Fitting an antibody to a bacterial cupin domain

The target was a cupin domain-containing protein from an Acidimicrobiaceae bacterium, annotated as an (S)-ureidoglycine aminohydrolase. The site was a strand surface mixing acidic and hydrophobic side chains, together with neighbouring loops and a proline-rich stretch near the C-terminus.

Target sequence: MDPANVIGEAVEHEYVFHLGAPTWGELVAGVWSCSPCTERIDSQPCDEFCQILEGTVVLTADDGTVHEFGPGDGFVIPVGWAGTWHMPVAVRKTYVILDPAPSTDAA

Starting antibody Fv: VH: DVQLQESGPSLVKPSQTLSLTCSVTGDSVTRGYWSWIRKFPGNRLEYMGYVDYKGGAGYNPSLKSRISITRDTSKNQYYLDLNSVTTEDTATYYCANYWGDYWGQGTLVTVSA VL: DIVLTQSPATLSVTPGNSVSLSCRASQSRHKFRHWYQQKSHESPRLLIKYVSLLMSGIPSRFRGRGRGTRFRLSINSVETEDFGMYFCQQKDDGLYTFGGGTKLEIK

Structure prediction before any mutation:
């Protein structure tokens, strides 16, 4: 194992530049960066748009489909998506997330 | 400026229904989502549920058989009814908007014989 | 279903020192981690939304971070006004869950 990857702990930075919209949910937009790591997503909680500014993201869906994204690429991770985020190098991205309010019927 | 204030009895007997009112000013209960939260002795918080802008509600599964959250749009109020209380329901009860930006000051309700 | 475990239960600190409070989720939920502060005789106050977004009016000495199931709240150079309870919170299926809390007290 490369000791440099272990010493370079997963370090995240985030700058949120929008938050609002009370009726249908909250819209969050920002910039995110992370050192190299791998994250398992059991079920994506909401739709997320990402645009890669720096680095590489390798998405492996549970059905085995693999997508690789680099600088300038954009993609959407839909709600319910399951798979693995692998970042072999440090990543910087812009993102937009919709955190929906619950949908209910009148009682 | 949005303000929420809880009101209701401070003492309720076991097996009775605990009923609380949240009065909202500076916003309308017909917009957004509105919550009840309680804090037990020992500083544990429990999210109880919400009522939405259409009058629908969602409840903590642990309370689902006993809880009702409703609203009165003409009074700009929403309500908590918790049935069949026991001494374990003794807590400080808060109303708050769903997103957590605005909270009432809280009201202590003691369940005691 | 989701349990949030906060540690330590009590943290004694001399003002001016820095601290880190931990929150661990029983399941991985991306981006729906929030932190509240509650001082004696006050209502809870939202400090941080979405892991790391510092709310308006909250001092920059507060910082949130985390990934997967592990989250931390850091306070650089604790001030006397910071003593009180701290709660992490997560949303699951439209409902919130709180951690058990950490009491921050003067040493």
């Amino acid at each position: 194992m490369d000791p440099a990857n272990v010493i370079g702990e997963a370090v995240e930075h985030e700058y949120v530049f929008h938050l609002g919209a009370p009726t249908w949910g909250e819209l969050v937009a920002g910039v995110w960066s992370c050192s190299p790591c791998t994250e398992r997503i059991d079920s994506q909680p909401c739709d997320e748009f990402c645009q890669i500014l720096e680095g590489t993201v390798v998405l492996t869906a549970d059905d085995g489909t693999v997508h690789e994204f680099g600088p300038g690429d954009g993609f959407v991770i839909p709600v319910g998506w399951a798979g693995t985020w692998h970042m072999p190098v440090a990543v910087r991205k812009t993102y937009v997330i919709l955190d929906p309010a619950p949908s209910t019927d009148a009682a | 400026d949005v303000q929420l204030q809880e009101s209701g009895p401070s003492l309720v007997k076991p097996s009775q229904t605990l009923s609380l009112t949240c009065s909202v000013t500076g916003d309308s209960v017909t917009r957004g989502y509105w919550s009840w939260i309680r804090k037990f002795p020992g500083n544990r918080l429990e999210y109880m549920g919400y009522v939405d802008y259409k009058g629908g509600a969602g409840y903590n599964p642990s309370l689902k058989s006993r809880i009702s959250i409703t609203r009165d749009t003409s009074k700009n109020q929403y309500y908590l009814d918790l049935n069949s209380v026991t001494t374990e329901d003794t807590a400080t009860y808060y109303c708050a908007n769903y997103w957590g930006d605005y909270w009432g000051q809280g009201t202590l309700v003691t369940v005691s014989a | 279903d989701i349990v949030l475990t906060q540690s330590p239960a009590t943290l004694s600190v001399t003002p001016g020192n820095s601290v880190s409070l931990s929150c661990r989720a029983s399941q991985s939920r991306h981006k729906f981690r929030h932190w509240y502060q509650q001082k004696s005789h006050e209502s809870p106050r939202l400090l941080i939304k979405y892991v790391s977004l510092l709310m308006s009016g909250i001092p920059s000495r507060f910082r949130g971070r985390g990934r997967g199931t592990r989250f931390r709240l850091s306070i650089n150079s604790v001030e006397t006004e910071d003593f009180g309870m701290y709660f992490c919170q997560q949303k699951d299926d439209g409902l919130y869950t709180f951690g058990g809390g950490t009491k921050l007290e003067i040493k």

All structures and effects on binding here were computed, not measured. Heavy and light chain residues carry the prefixes H: and L:, target residues carry none, and numbering is sequential along each chain. Each step mutated the best design so far, called the parent.

The first step was H:W99N + L:K49H. The CDR-H3 tryptophan lay against G25, E26, D99 and A101, and the framework lysine formed a salt bridge with E26. Predicted affinity decreased sharply, and the antibody could no longer be placed reliably. Losing a broad ring and a charge pair together was probably too much.

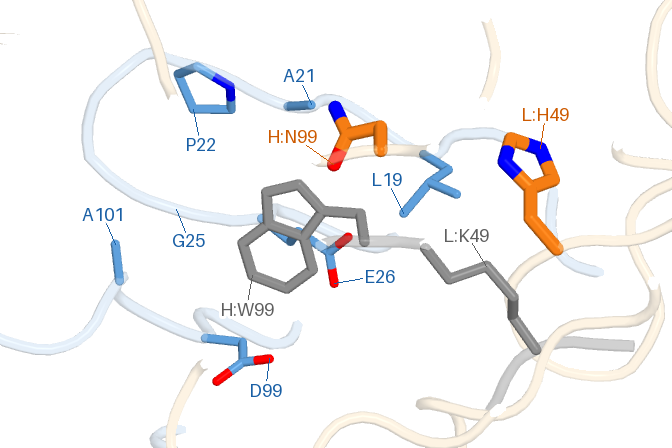
H:W99N + L:K49H near G25, E26, D99 and A101, with old side chains gray, new ones orange and target residues blue. These views use one predicted model apiece and draw its polar contacts as dashes; a bond that most other predictions lack is treated as absent in the text.

Step 2 was H:R31S + H:Y33S + L:K31Y. The arginine had no lasting contact, the tyrosine touched A101 and P102, and the lysine rested on I97. The trio was predicted to boost binding and became the parent. In a shifted pose, the H:S31 backbone hydrogen-bonded to T23, H:S33 touched P102, and L:Y31 kept I97 while hydrogen-bonding to E48. H:D52 reached P102 and H:Y53 reached A101, so the smaller side chains may have let CDR-H2 settle closer.

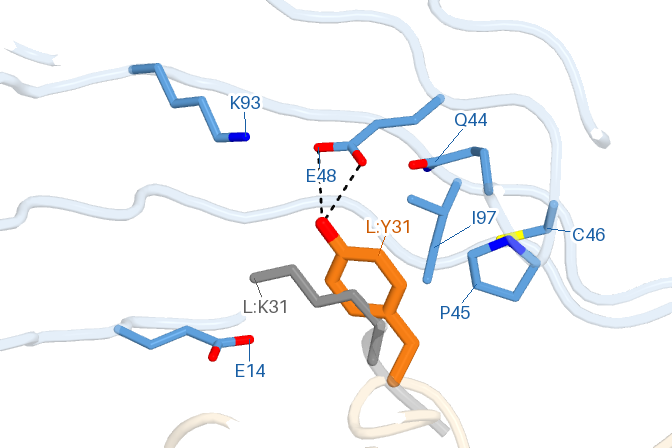
L:K31Y among P45, C46, E48 and I97.

Next, H:Y50F removed the hydroxyl from a CDR-H2 ring resting on P102. Predicted affinity held steady, and the parent stayed. Phenylalanine made the same contact, suggesting the hydroxyl added little.

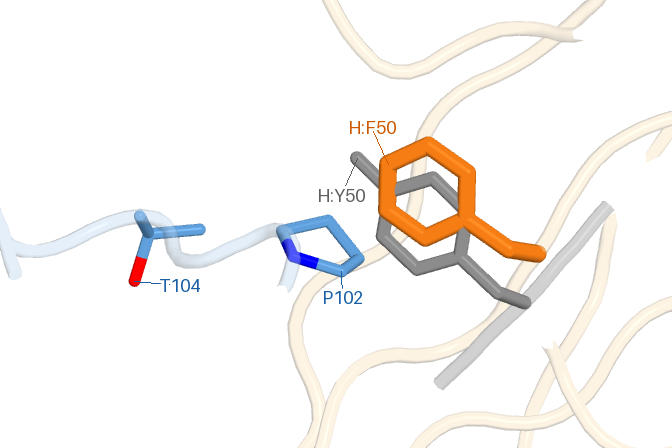
H:Y50F beside P102 and T104.

Step 4, H:S31R + L:L53W, changed the residue bonded to T23 and a CDR-L2 leucine lying on V16 and L19. Modelled binding hardly moved. Tryptophan spread onto F17 and H18, but the T23 bond went, as did H:Y53's contacts with T23 and A101. Gains and losses may have cancelled.

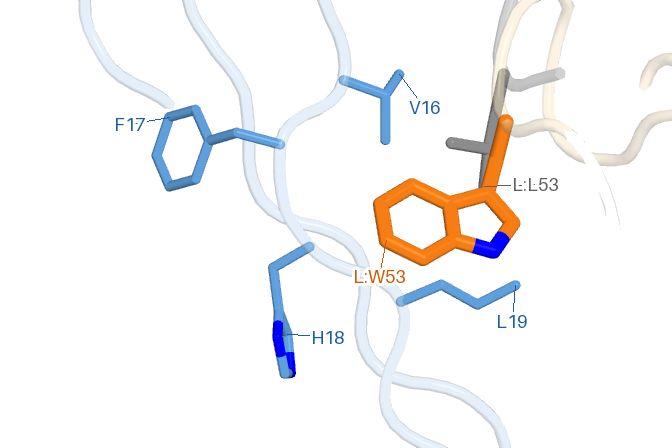
L:L53W along V16, F17, H18 and L19.

H:W99F + L:Y50G followed. The tryptophan covered G25, E26 and D99 through A101, while the tyrosine touched L19 and V28 and hydrogen-bonded to E26 and D99. This pair was predicted to diminish binding greatly. The pose moved, with phenylalanine keeping the tryptophan's neighbours and glycine holding nothing. Leaving the acids without their partner at L:50 seemed the likelier cause, though the smaller ring could have contributed.

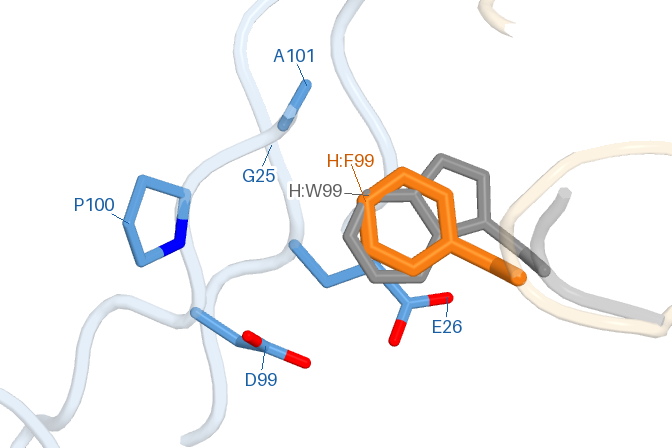
H:W99F against G25, E26, D99, P100 and A101.

In step 6, L:L53I reshaped the side chain on V16 and L19. Predicted affinity was about level, so leucine stayed. Isoleucine touched only V16, and L:M55 picked up L19, perhaps compensating.

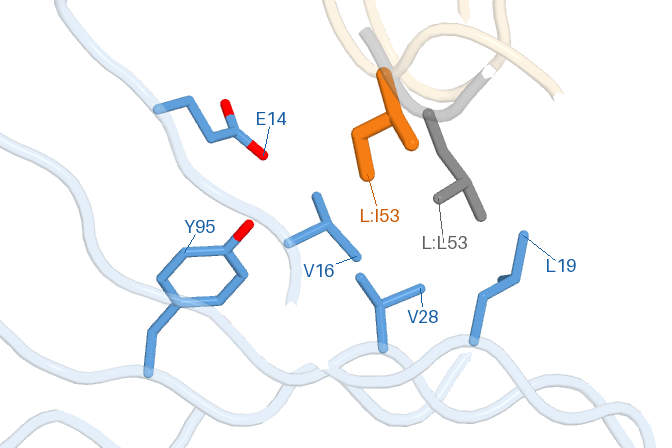
L:L53I near V16, L19 and V28.

Step 7 combined H:S33Y + H:Y50I + H:D52F. All three old residues touched P102, and the aspartate also hydrogen-bonded to the side chain and backbone of T104. Predicted affinity decreased. The new residues still met P102, and tyrosine bonded to its backbone, but the pose shifted and the bonds to T104 and S103 vanished. The rings may have crowded a stretch better served by polar partners.

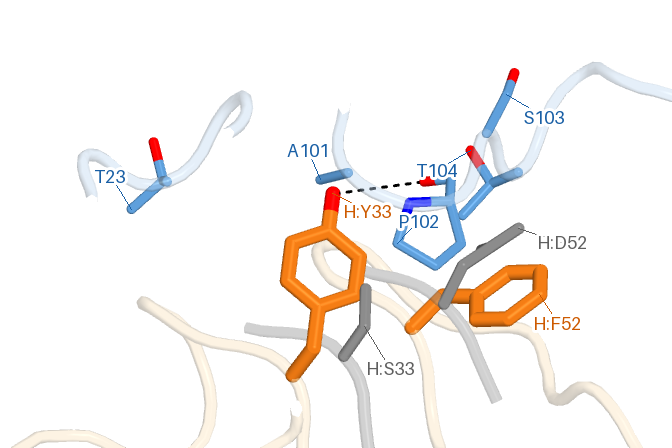
H:D52F + H:S33Y around T23 and A101 through T104.

H:K54V then replaced a lysine hydrogen-bonded to S103. The prediction showed no real change in binding. Valine only grazed S103 and T104, so that bond appeared dispensable, as exposed ones often are.

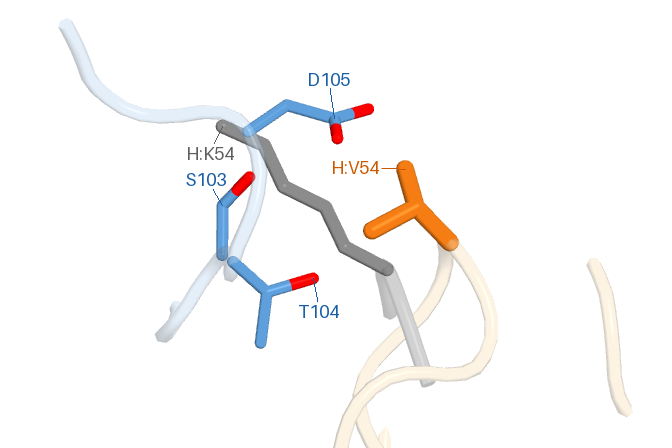
H:K54V next to S103, T104 and D105.

Step 9 paired H:Y50T + L:S52F, at a ring on P102 and a serine that brushed E14. Computed binding was much the same. Threonine nearly let go of P102 while phenylalanine leaned on E14. Either both mattered little or they offset each other.

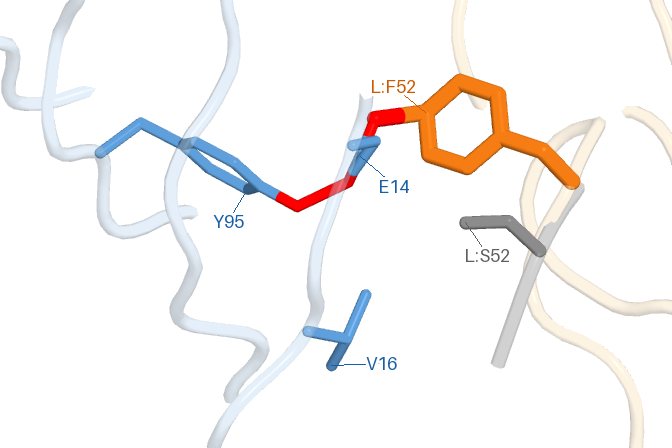
L:S52F near E14, V16 and Y95.

H:D52E + H:D101N altered the aspartate bonded to T104 and another that sat near the like charge of E26. Predicted affinity stayed put. Glutamate preserved the T104 bonds, so a longer acid apparently fitted. Asparagine made no lasting contact, and removing the repulsion brought no visible net benefit.

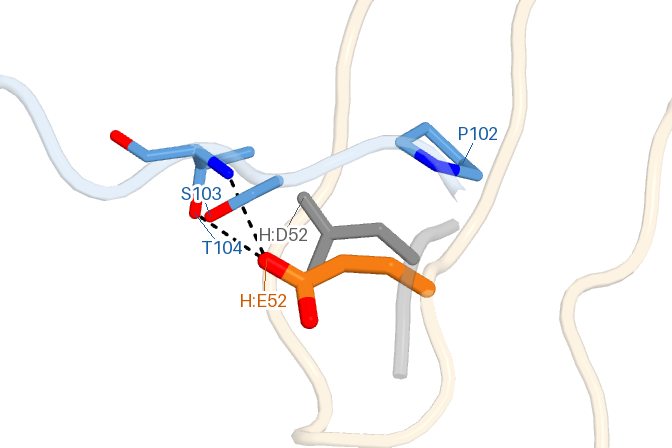
H:D52E alongside P102, S103 and T104.

Step 11, L:L53A, trimmed the leucine on V16 and L19. This too left modelled binding essentially unchanged. Alanine still touched V16, implying that this parent did not need leucine's reach to L19.

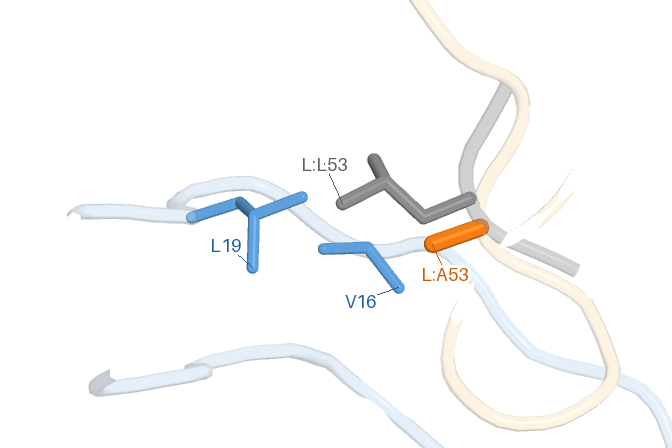
L:L53A facing V16 and L19.

H:S33R + H:Y50R put arginines at two positions touching P102. The combination was predicted to diminish binding. H:R33 bonded to the T23 backbone and H:R50 to T104, but H:D52 lost P102 and the T104 backbone, and H:Y53 lost A101. The long side chains seemed to gain their contacts at their neighbours' expense.

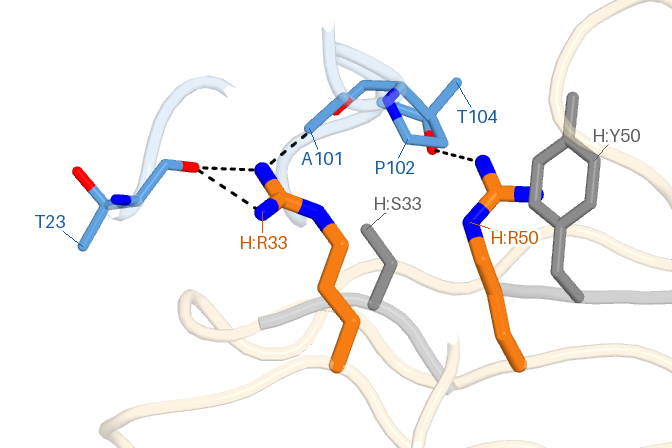
H:S33R + H:Y50R near T23, A101, P102 and T104.

Step 13 was H:Y50L + H:A57Y, changing the ring on P102 and an alanine whose backbone bonded to T104. There was no appreciable effect on predicted affinity. Leucine kept P102, while the new tyrosine only skimmed T104 and A107. H:50 evidently did not need to be aromatic.

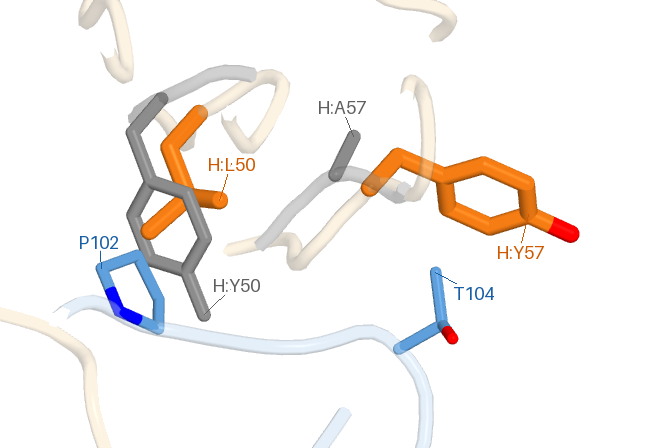
H:Y50L + H:A57Y by P102 and T104.

Step 14 brought L:Y50K + L:V51T. The tyrosine touched L19 and V28 and hydrogen-bonded to E26 and D99, while the valine had no regular contact. Predicted affinity increased, and both mutations passed into the parent. Lysine kept V28 and formed salt bridges with E26 and D99. The pose shifted, and L:Y31 gave up E48 and I97. Positive charge between the acids was the likely benefit, although threonine, which made no lasting contact, was never tested separately.

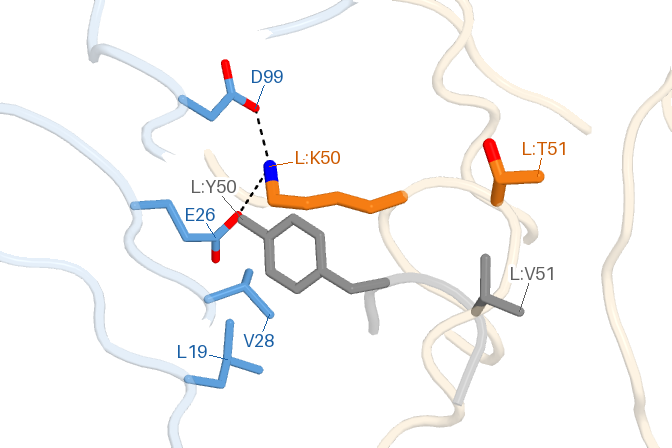
L:Y50K + L:V51T near L19, E26, V28 and D99.

In H:G32A + H:Y50R + L:Y31P, the glycine had grazed T23, the heavy chain tyrosine rested on P102, and the light chain tyrosine now only brushed P45. Binding was predicted to be similar, and the parent was retained. Alanine made no lasting contact, arginine kept P102, and proline settled on P45. Since H:R50 was tolerated here, H:R33 became the stronger suspect in step 12.

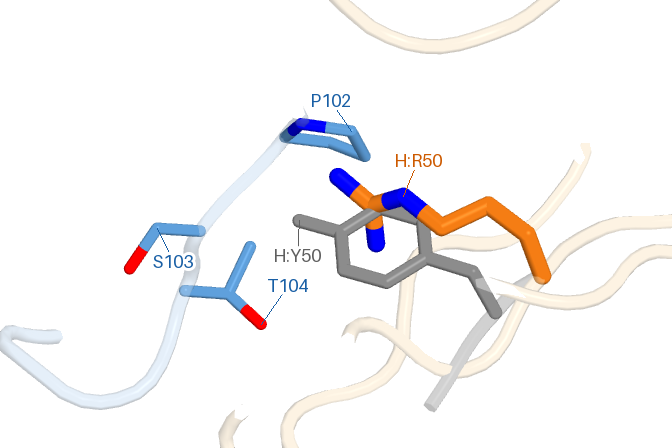
H:Y50R beside P102, S103 and T104.

Step 16 revisited L:L53I, with leucine still lying on V16 and L19. On this parent it was predicted to boost binding, and it was kept. Isoleucine now touched V28 as well as V16, and L:K49 gained L19. The pose adopted in step 14 may have brought V28 within reach of the branched side chain, which would explain why the same mutation had been neutral earlier.

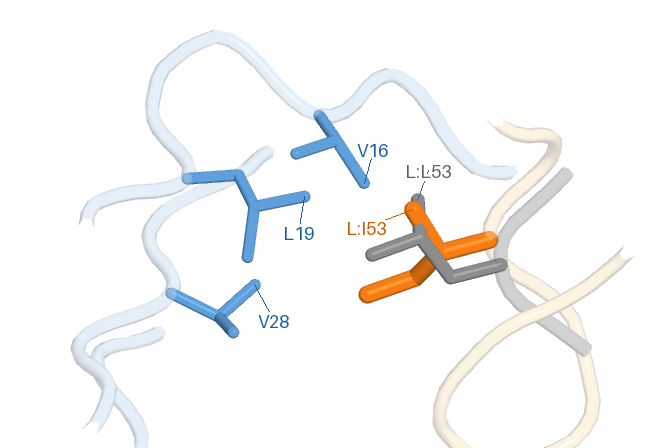
L:L53I among V16, L19 and V28.

L:S28G + L:K49L replaced a serine hydrogen-bonded to D42 and the lysine that lay on L19 and paired with E26. Predicted affinity decreased. Glycine scarcely reached D42, and leucine still touched L19 and E26 but could form no salt bridge. Both acids lost a polar partner, and either loss could have been responsible.

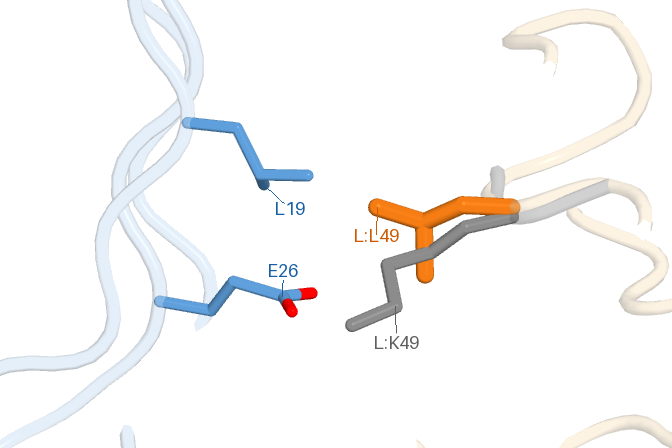
L:K49L against L19 and E26.

Step 18, H:S33L, enlarged the serine on P102. It was predicted to diminish binding. Leucine added A101, but H:S31 lost T23, H:D52 lost P102 and H:Y53 lost W24. As a lone mutation, it gave the clearest sign that bulk here disturbed the surrounding contacts.

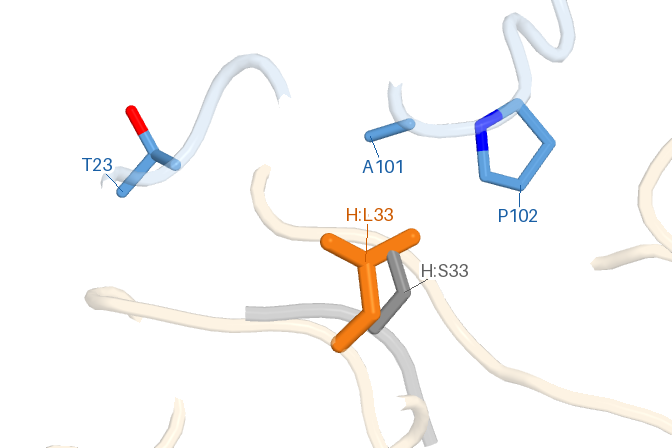
H:S33L near T23, A101 and P102.

The best design was the one from step 16, carrying H:R31S + H:Y33S + L:K31Y + L:Y50K + L:V51T + L:L53I. Its predicted affinity was far above the start's, with moderate confidence in the modelled interface.

Final antibody Fv: VH: DVQLQESGPSLVKPSQTLSLTCSVTGDSVTSGSWSWIRKFPGNRLEYMGYVDYKGGAGYNPSLKSRISITRDTSKNQYYLDLNSVTTEDTATYYCANYWGDYWGQGTLVTVSA VL: DIVLTQSPATLSVTPGNSVSLSCRASQSRHYFRHWYQQKSHESPRLLIKKTSILMSGIPSRFRGRGRGTRFRLSINSVETEDFGMYFCQQKDDGLYTFGGGTKLEIK

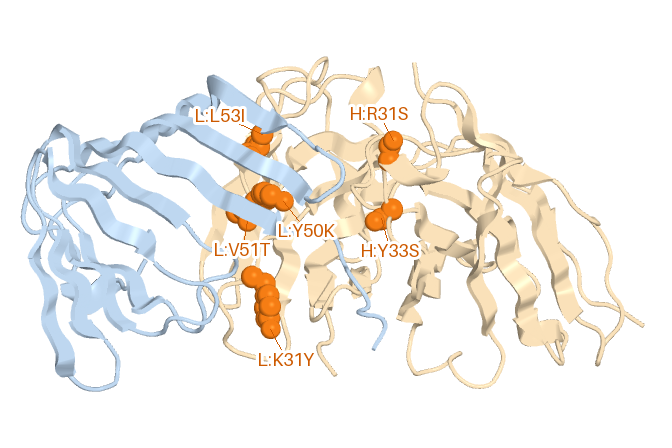
The final complex, with the target pale blue, the antibody pale orange and side chains that differ from the start as orange spheres.

For this target, the predictions favored positive charge facing E26 and D99, supplied by lysines at L:49, L:50 and L:91, with L:R67 meeting E39. They favored keeping the broad H:W99 ring over G25, E26 and D99 through A101, though it was never mutated alone. Isoleucine at L:53 suited V16 and V28 once the neighbouring mutations were in place. Around P102 they favored a small residue at H:33 and an acid at H:52 to hydrogen-bond with T104, while H:50 and H:54 were permissive. The things to avoid were bulk at H:33, even when it added contacts of its own, and combinations that stripped the target's acids of their charged or hydrogen-bonding partners.